User: The target is a YCII-related domain-containing protein from Alphaproteobacteria: MLFVIYGIDKPDSPIRNRLIDQHRAHMDAGPIPVVASGPLMDDQGEQMVGSIIIVDCENRRTVDQVMVDEPFNVAGLYESLTINRWHQRVGKTWGASRKRVSVKLA
The starting nanobody, numbered sequentially, is: EVQLVESGGGLVQPGGSLRLSCTTSTSIFSESSFGWYRQAPGKQRELVASILRLGIAYYADSMKGRFTISRDNARNTVFLEMNNLTTEDTAVYYCNAFGLEESGRFRSYWGQGTQVTVSS

Backbone model:
């Protein structure tokens, strides 16, 4: 089962640059496998403006418990943060290169 | 109703020190990470420091070792120790409690703020 964690940064926040190592450590050490993640960029590709994180987890509550202690979230980086279950219908790169994501139970 | 009670603000001379406190109920405290924010007149509210439920602390770069956040779980209290204060530290300081509701939503509670004034 996949969940998408989608965050939009507050404008001009220094938190992302300051806490990136702590963020990575938290997500890497956590109980949920991260299938894909990276910053959202502005259209020029010059500034990071958010996060997208896709996780393989069987229930929403586990994702919420990981994110409640996540350094960016705790420090108030995000203007908005949305977590939704995601069903991949299209995209061979996800199915081919992401073993956990490509295990379709649908 | 959830209440965060800040205290310890006041008037202090440059180079002085203050200790801010933030207290809430046991249930809110135990399930929250905390942050201190400040807002000077005409400026945006900014993070000063945050402390996770497990005690890991983060600081804004501008605070560079002058400020220390800590939590006393036995007293349901979060502290901000502020040393070597300057007039640029003059602001209203707010306590923030961040956590997860039973509904599964992330939530923040804010205190009413405590005024810190650094003036000679």
């Amino acid at each position: 089962m996949l969940f998408v964690i989608y965050g939009i940064d507050k404008p001009d926040s220094p938190i992302r640059n300051r806490l990136i190592d702590q963020h990575r450590a938290h997500m890497d050490a956590g109980p949920i496998p991260v299938v894909a993640s990276g910053p959202l960029m502005d259209d020029q590709g010059e500034q990071m403006v958010g996060s997208i994180i896709i996780v393989d987890c069987e229930n929403r509550r586990t994702v919420d418990q990981v994110m409640v202690d996540e350094p960016f979230n705790v420090a108030g980086l995000y203007e908005s943060l949305t977590i939704n279950r995601w069903h991949q219908r299209v995209g061979k790169t996800w199915g081919a290169s992401r073993k956990r994501v490509s295990v379709k139970l649908a | 109703e959830v209440q965060l009670v800040e205290s310890g603000g006041g008037l202090v001379q440059p180079g002085g020190s203050l200790r801010l406190s933030c207290t809430t109920s046991t249930s809110i405290f135990s399930e929250s990470s905390f942050g201190w924010y400040r807002q000077a007149p005409g400026k945006q509210r900014e993070l000063v420091a945050s402390i996770l439920r497990l005690g890991i602390a983060y600081y804004a770069d501008s605070m560079k070792g002058r400020f220390t956040i800590s939590r006393d779980n036995a007293r349901n209290t979060v502290f901000l120790e502020m040393n070597n204060l300057t007039t640029e530290d003059t602001a209203v300081y707010y306590c923030n409690a961040f956590g997860l509701e039973e509904s599964g939503r992330f939530r923040s509670y804010w205190g009413q703020g405590t005024q810190v004034t650094v003036s000679s």

Model: All structures and outcomes here are computational predictions, judged at the interface rather than measured.

User: The first candidate changes the binder's Ser33 to Tyr in CDR1, Arg53 to Asn in CDR2 and Leu100 to Ile in CDR3. What happens?

Model: Ser33 rests against the target's Val74, Arg53 forms a salt bridge with its Asp69, and Leu100 meets its Asp64 and Val68. The candidate is predicted to bind far worse than the starting design, which remains the current lead. No reliable pose emerges. Losing the charge pair or crowding Val74 could be responsible, but the mutations cannot be separated.

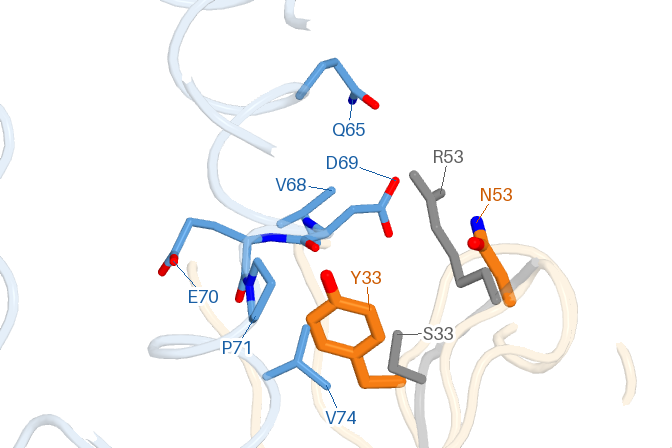
Ser33 to Tyr and Arg53 to Asn are overlaid on the earlier pose, with old side chains gray, new ones orange, and target residues including Asp69 and Val74 blue. Here and below, any dashes link polar atoms that lie close in one sampled model; a bond that most other predictions lack is treated as absent in the text.

User: What about Arg53 to Ser with Phe106 to Ile?

Model: Arg53 pairs with target Asp69, while Phe106 in CDR3 covers the target's Met67, Val68, Leu81 and Ile83. Predicted binding is much worse, and the binder's placement is uncertain. Serine cannot keep the salt bridge, and isoleucine probably covers less of that hydrophobic patch.

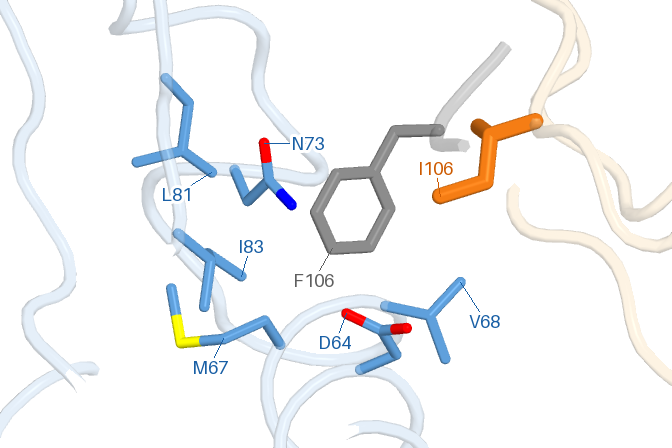
Phe106 to Ile is overlaid on the earlier pose beside target Met67, Val68, Leu81 and Ile83.

User: And Leu54 to Lys alone?

Model: Leu54, in CDR2, has no consistent contact with the target. This candidate is predicted to bind better and becomes the current lead. Lysine finds no regular partner either, so contacts do not explain the gain.

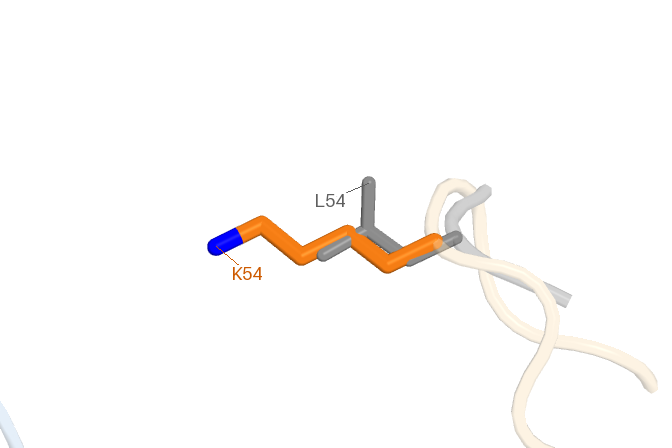
Leu54 to Lys is shown with no target residue close enough to draw.

User: With Lys54 kept, what do Phe98 to Leu and Leu100 to Pro do?

Model: In CDR3, Phe98 lies against target Val68, Asn73 and Val74, and Leu100 against Asp64 and Val68. The pair is predicted to bind far worse. There is no dependable pose, perhaps because shrinking both side chains removes too much packing around Val68.

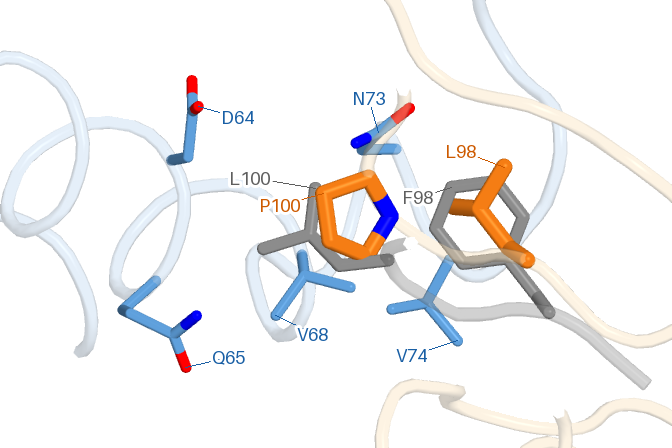
Phe98 to Leu and Leu100 to Pro appear with target Asp64, Val68, Asn73 and Val74.

User: How about Tyr58 to Arg with Gly104 to Ala?

Model: Tyr58 in CDR2 contacts target Leu19, Gln22 and Pro71, and Gly104 in CDR3 grazes Asp64. Much worse binding is predicted, with no settled arrangement. Arginine may suit that largely nonpolar surface poorly, or alanine may restrict the loop.

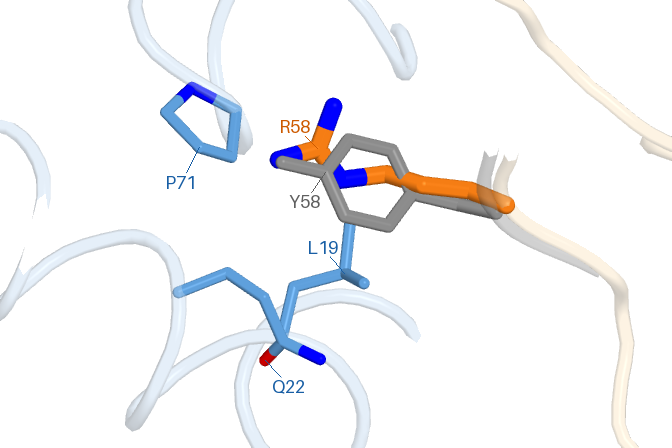
Tyr58 to Arg is superimposed on the earlier pose near target Leu19, Gln22 and Pro71.

User: What if the mutations are Tyr58 to Trp and Phe106 to Trp?

Model: The existing rings occupy the target's Leu19 and Met67 patches, respectively. This candidate is predicted to bind far worse and cannot be placed reliably. Both positions stay aromatic, which suggests that at least one is sensitive to ring size or shape.

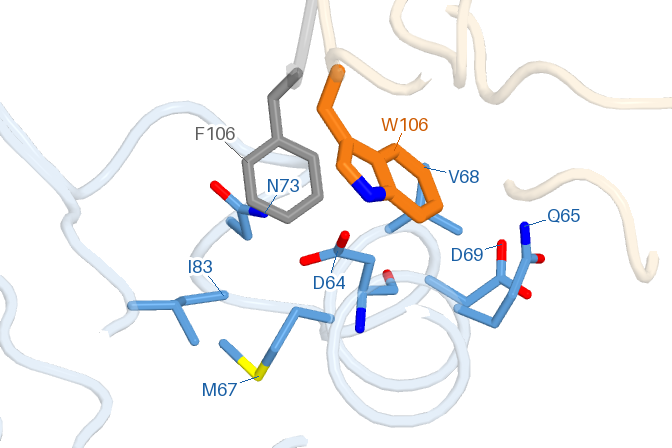
Phe106 to Trp is overlaid on the earlier pose among target Met67, Val68 and Ile83.

User: And Phe98 to Val by itself?

Model: Phe98 spans target Val68, Asn73 and Val74. With valine, the nanobody is predicted to bind much worse. Its contacts are unresolved, but a short, beta-branched side chain probably cannot reach across this surface.

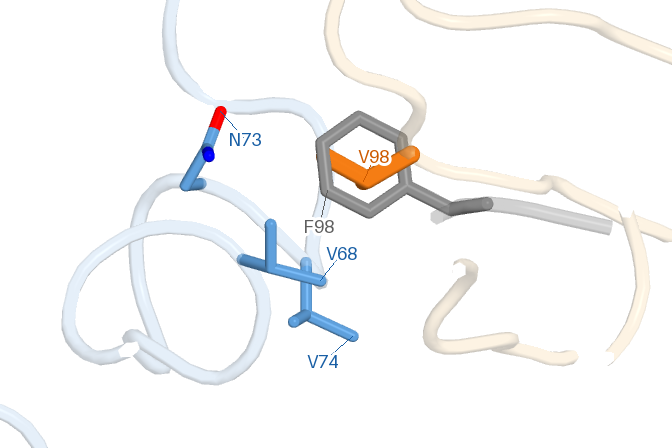
Phe98 to Val is shown beside target Val68, Asn73 and Val74.

User: What comes of Glu31 to Ile with Gly99 to Leu?

Model: Glu31 in CDR1 has no lasting target contact, and Gly99 in CDR3 only brushes target Val68. The prediction is better binding, so both mutations join the current lead. Ile31 still lacks a partner and Leu99 still only brushes Val68, leaving the gain unexplained by contacts.

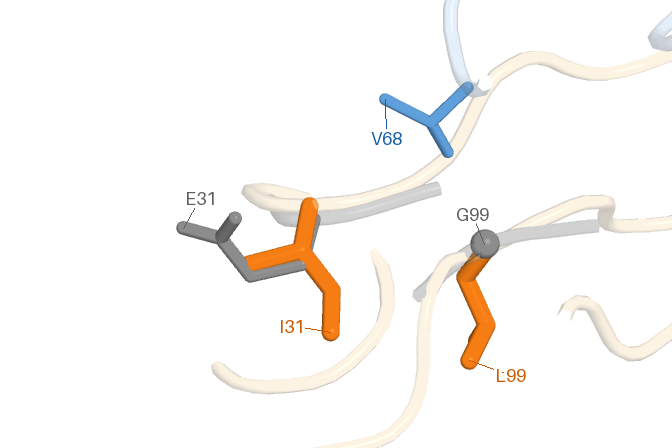
Gly99 to Leu and Glu31 to Ile appear with target Val68.

User: From there, what about Ser33 to Ala and Leu100 to Pro?

Model: Ser33 touches target Val74, and Leu100 touches Asp64 and Val68. The candidate is predicted to bind far worse. Ala33 keeps Val74, but Pro100 retains only Val68, which the binder's Phe98 lets go. Binder Arg53 gains packing against Asp69 and hydrogen bonds to it and the Gln65 backbone, apparently too little to offset the lost CDR3 packing.

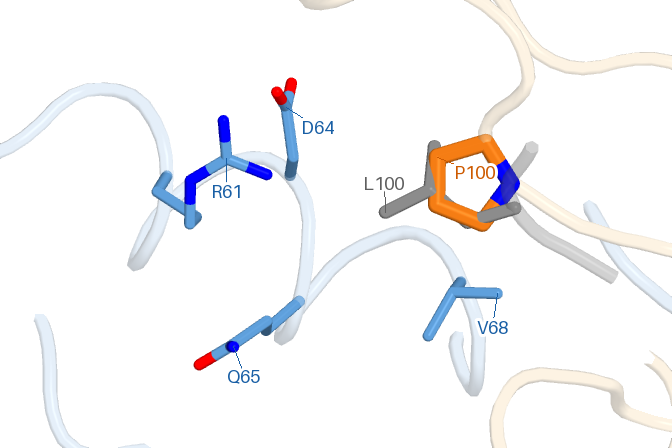
Leu100 to Pro is shown near target Arg61, Asp64, Gln65 and Val68.

User: How do Phe98 to Leu and Leu100 to Pro fare on this newer lead?

Model: Both old residues touch target Val68, with Phe98 also on Asn73 and Val74, and Leu100 on Asp64. Predicted binding is again far worse. Both replacements lose Val68 while keeping their other partners. The binder's Ser33 and Arg53 pick up contacts with Val68, and the Arg53 backbone bonds to Asp69, but these seem not to compensate.

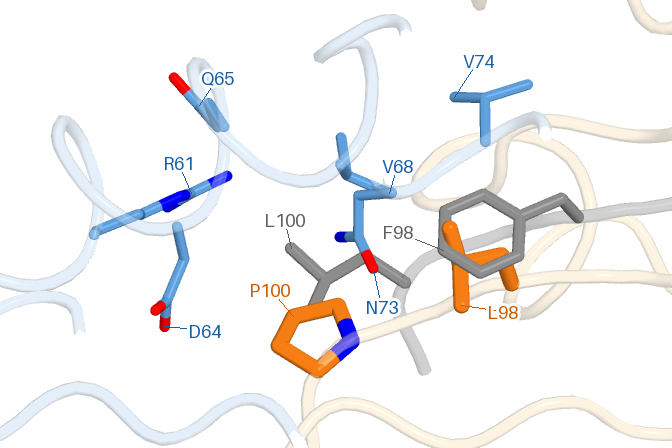
Phe98 to Leu and Leu100 to Pro are drawn with target Asp64, Val68, Asn73 and Val74.

User: And Leu100 to Ala with Glu101 to Asp?

Model: Leu100 leans on target Asp64 and Val68, while its neighbor Glu101 has no stable partner. This version is predicted to bind much worse, with no clear pose. Alanine may be too small, though an effect of aspartate on the loop is also possible.

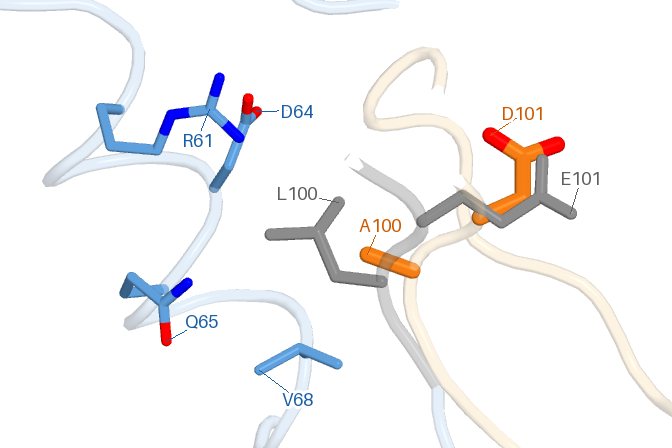
Leu100 to Ala and Glu101 to Asp are overlaid on the earlier pose near target Asp64 and Val68.

User: What does Ser33 to Ala do alone?

Model: Ser33 sits against target Val74. Removing its hydroxyl gives far worse predicted binding and an uncertain placement. The hydroxyl may support the local structure in this lead, although its contact with Val74 does not explain so large an effect.

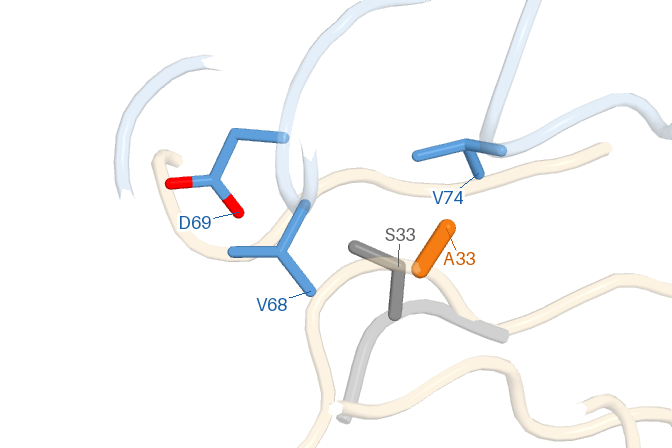
Ser33 to Ala is superimposed on the earlier pose beside target Val68, Asp69 and Val74.

User: What about Tyr58 to Ala, Leu100 to Phe and Phe106 to Tyr?

Model: Tyr58 covers the target's Leu19 patch, Leu100 its Asp64 and Val68, and Phe106 its Met67 patch. The combination is predicted to bind far worse. Without a trustworthy pose, the lost ring, the added bulk and a hydroxyl among hydrophobic residues are all plausible causes.

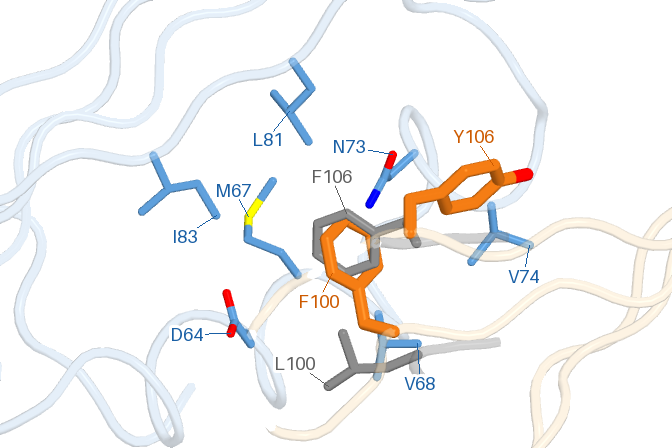
Phe106 to Tyr and Leu100 to Phe are overlaid on the earlier pose near target Asp64, Met67, Val68 and Ile83.

User: And Ser33 to Met with Phe106 to Ser?

Model: Ser33 meets target Val74, and Phe106 meets Met67, Val68, Leu81 and Ile83. Binding is expected to be much worse, and no convincing complex emerges. Serine probably leaves the hydrophobic patch uncovered, while methionine may crowd Val74.

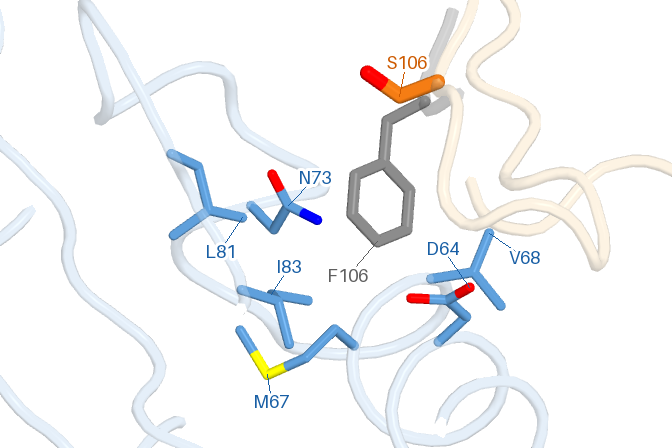
Phe106 to Ser is superimposed on the earlier pose among target Met67, Val68, Leu81 and Ile83.

User: What happens with Ser33 to Ala, Leu52 to Ser and Phe98 to Leu?

Model: All three, including Leu52 in CDR2, touch target Val74, and Phe98 also reaches Val68 and Asn73. This candidate is predicted to bind better and becomes the current lead.

The pose shifts. Ala33 keeps Val74, Ser52 touches Asp69 and Val74, and Leu98 retains only Asn73. Binder Ser50 now rests against Val74 and hydrogen-bonds to its backbone, and Arg53 gains Val68. Meanwhile, binder Tyr37 loses its hydrogen bond to the target's Ala75 backbone, Tyr58 loses Gln22, and Leu100 loses Val68.

Since Ala33 alone fares badly, its effect depends on its neighbors. Several smaller side chains together may let the binder settle differently around Val74.

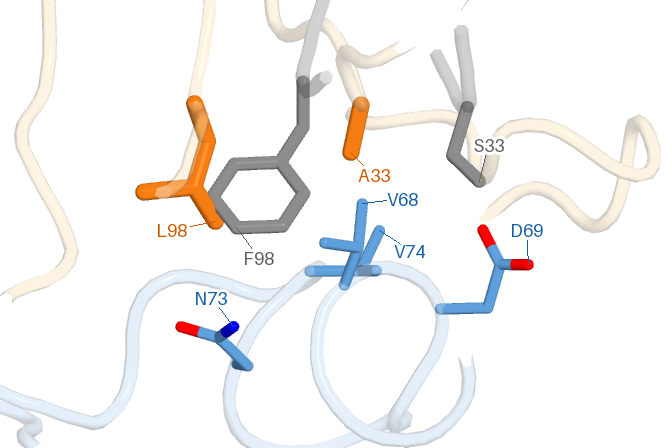
Phe98 to Leu and Ser33 to Ala appear with target Val68, Asp69, Asn73 and Val74.

User: On that lead, what about Arg53 to Phe, Ser103 to Leu and Phe106 to Asn?

Model: Arg53 now touches target Val68, bonds to the Gln65 backbone and holds Asp69 through a salt bridge and a backbone hydrogen bond. Ser103 in CDR3 skims target Asn84, and Phe106 covers its hydrophobic patch while pairing backbones with Leu81. Far worse binding is predicted, with no reliable pose. Putting a nonpolar ring by an acid and a polar amide on hydrophobic residues likely mismatches both sites.

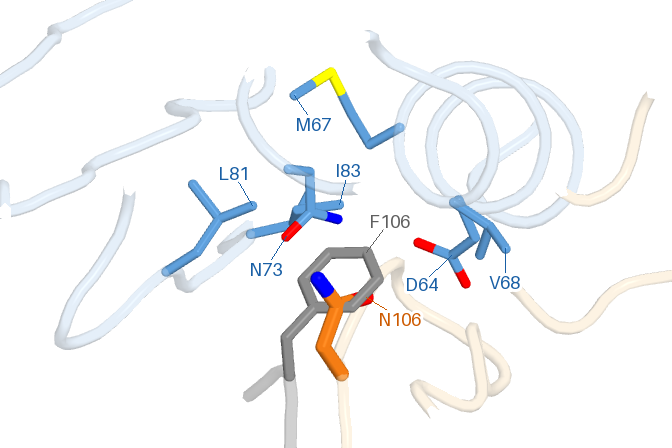
Phe106 to Asn is overlaid on the earlier pose beside target Met67, Val68, Leu81 and Ile83.

User: And Ile51 to Val?

Model: Ile51 in CDR2 makes only glancing contact with target Val74. Predicted binding is about the same, so the current lead keeps isoleucine. Valine's contact is equally marginal, suggesting that the missing carbon contributes little.

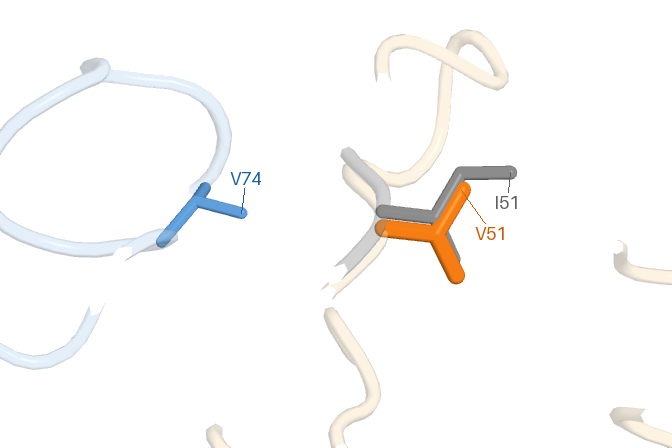
Ile51 to Val is shown with target Val74.

User: What do Ser30 to Arg and Leu100 to Pro do?

Model: Ser30 in CDR1 has no regular partner, and Leu100 now touches only target Asp64. The candidate is predicted to bind better and becomes the current lead. Arg30 makes no consistent contact, Pro100 keeps Asp64, and binder Phe106 gains it. Proline may be tolerated now because position 100 has already given up Val68, but neither mutation can be credited alone.

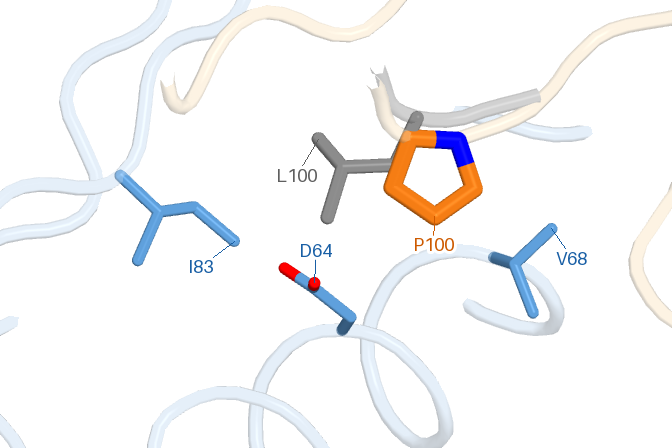
Leu100 to Pro appears beside target Asp64, Val68 and Ile83.

User: Which design is best overall?

Model: The current lead, which is predicted to bind far better than the start. It carries Ser30 to Arg, Glu31 to Ile, Ser33 to Ala, Leu52 to Ser, Leu54 to Lys, Phe98 to Leu, Gly99 to Leu and Leu100 to Pro, and its interface is modelled with confidence.
Its sequence is: EVQLVESGGGLVQPGGSLRLSCTTSTSIFRISAFGWYRQAPGKQRELVASISRKGIAYYADSMKGRFTISRDNARNTVFLEMNNLTTEDTAVYYCNALLPEESGRFRSYWGQGTQVTVSS

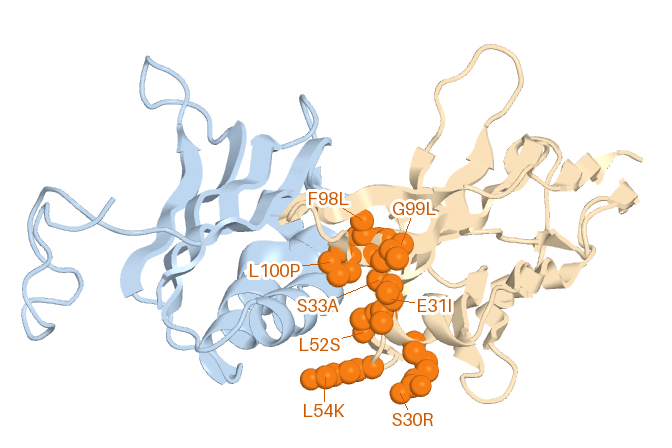
The whole final complex shows the target in pale blue, the binder in pale orange and the changed side chains as orange spheres.

User: What does this target want from a binder?

Model: The predictions favor phenylalanine at binder position 106, on the target's Met67, Val68, Leu81 and Ile83, arginine at 53 to pair with Asp69, and tyrosine at 58 against Leu19. Every candidate replacing one of these is predicted to bind far worse, though each also carries other mutations. Binder Gly104 and Phe106 add backbone hydrogen bonds to the target strand at Ile83 and Leu81, and framework Asp61 forms a salt bridge with target Arg18.

Around target Asn73 and Val74, the predictions favor small Ala33 and Ser52 together with Leu98, while Ser50 supplies a hydrogen bond. Pro100 against target Asp64 is favored only in that shifted pose, where it comes with Arg30. The predictions argue against Ala33 or Val98 alone and, less directly, against bulky residues at 33 or giving up CDR3 packing on Val68 without refitting the surface around Val74.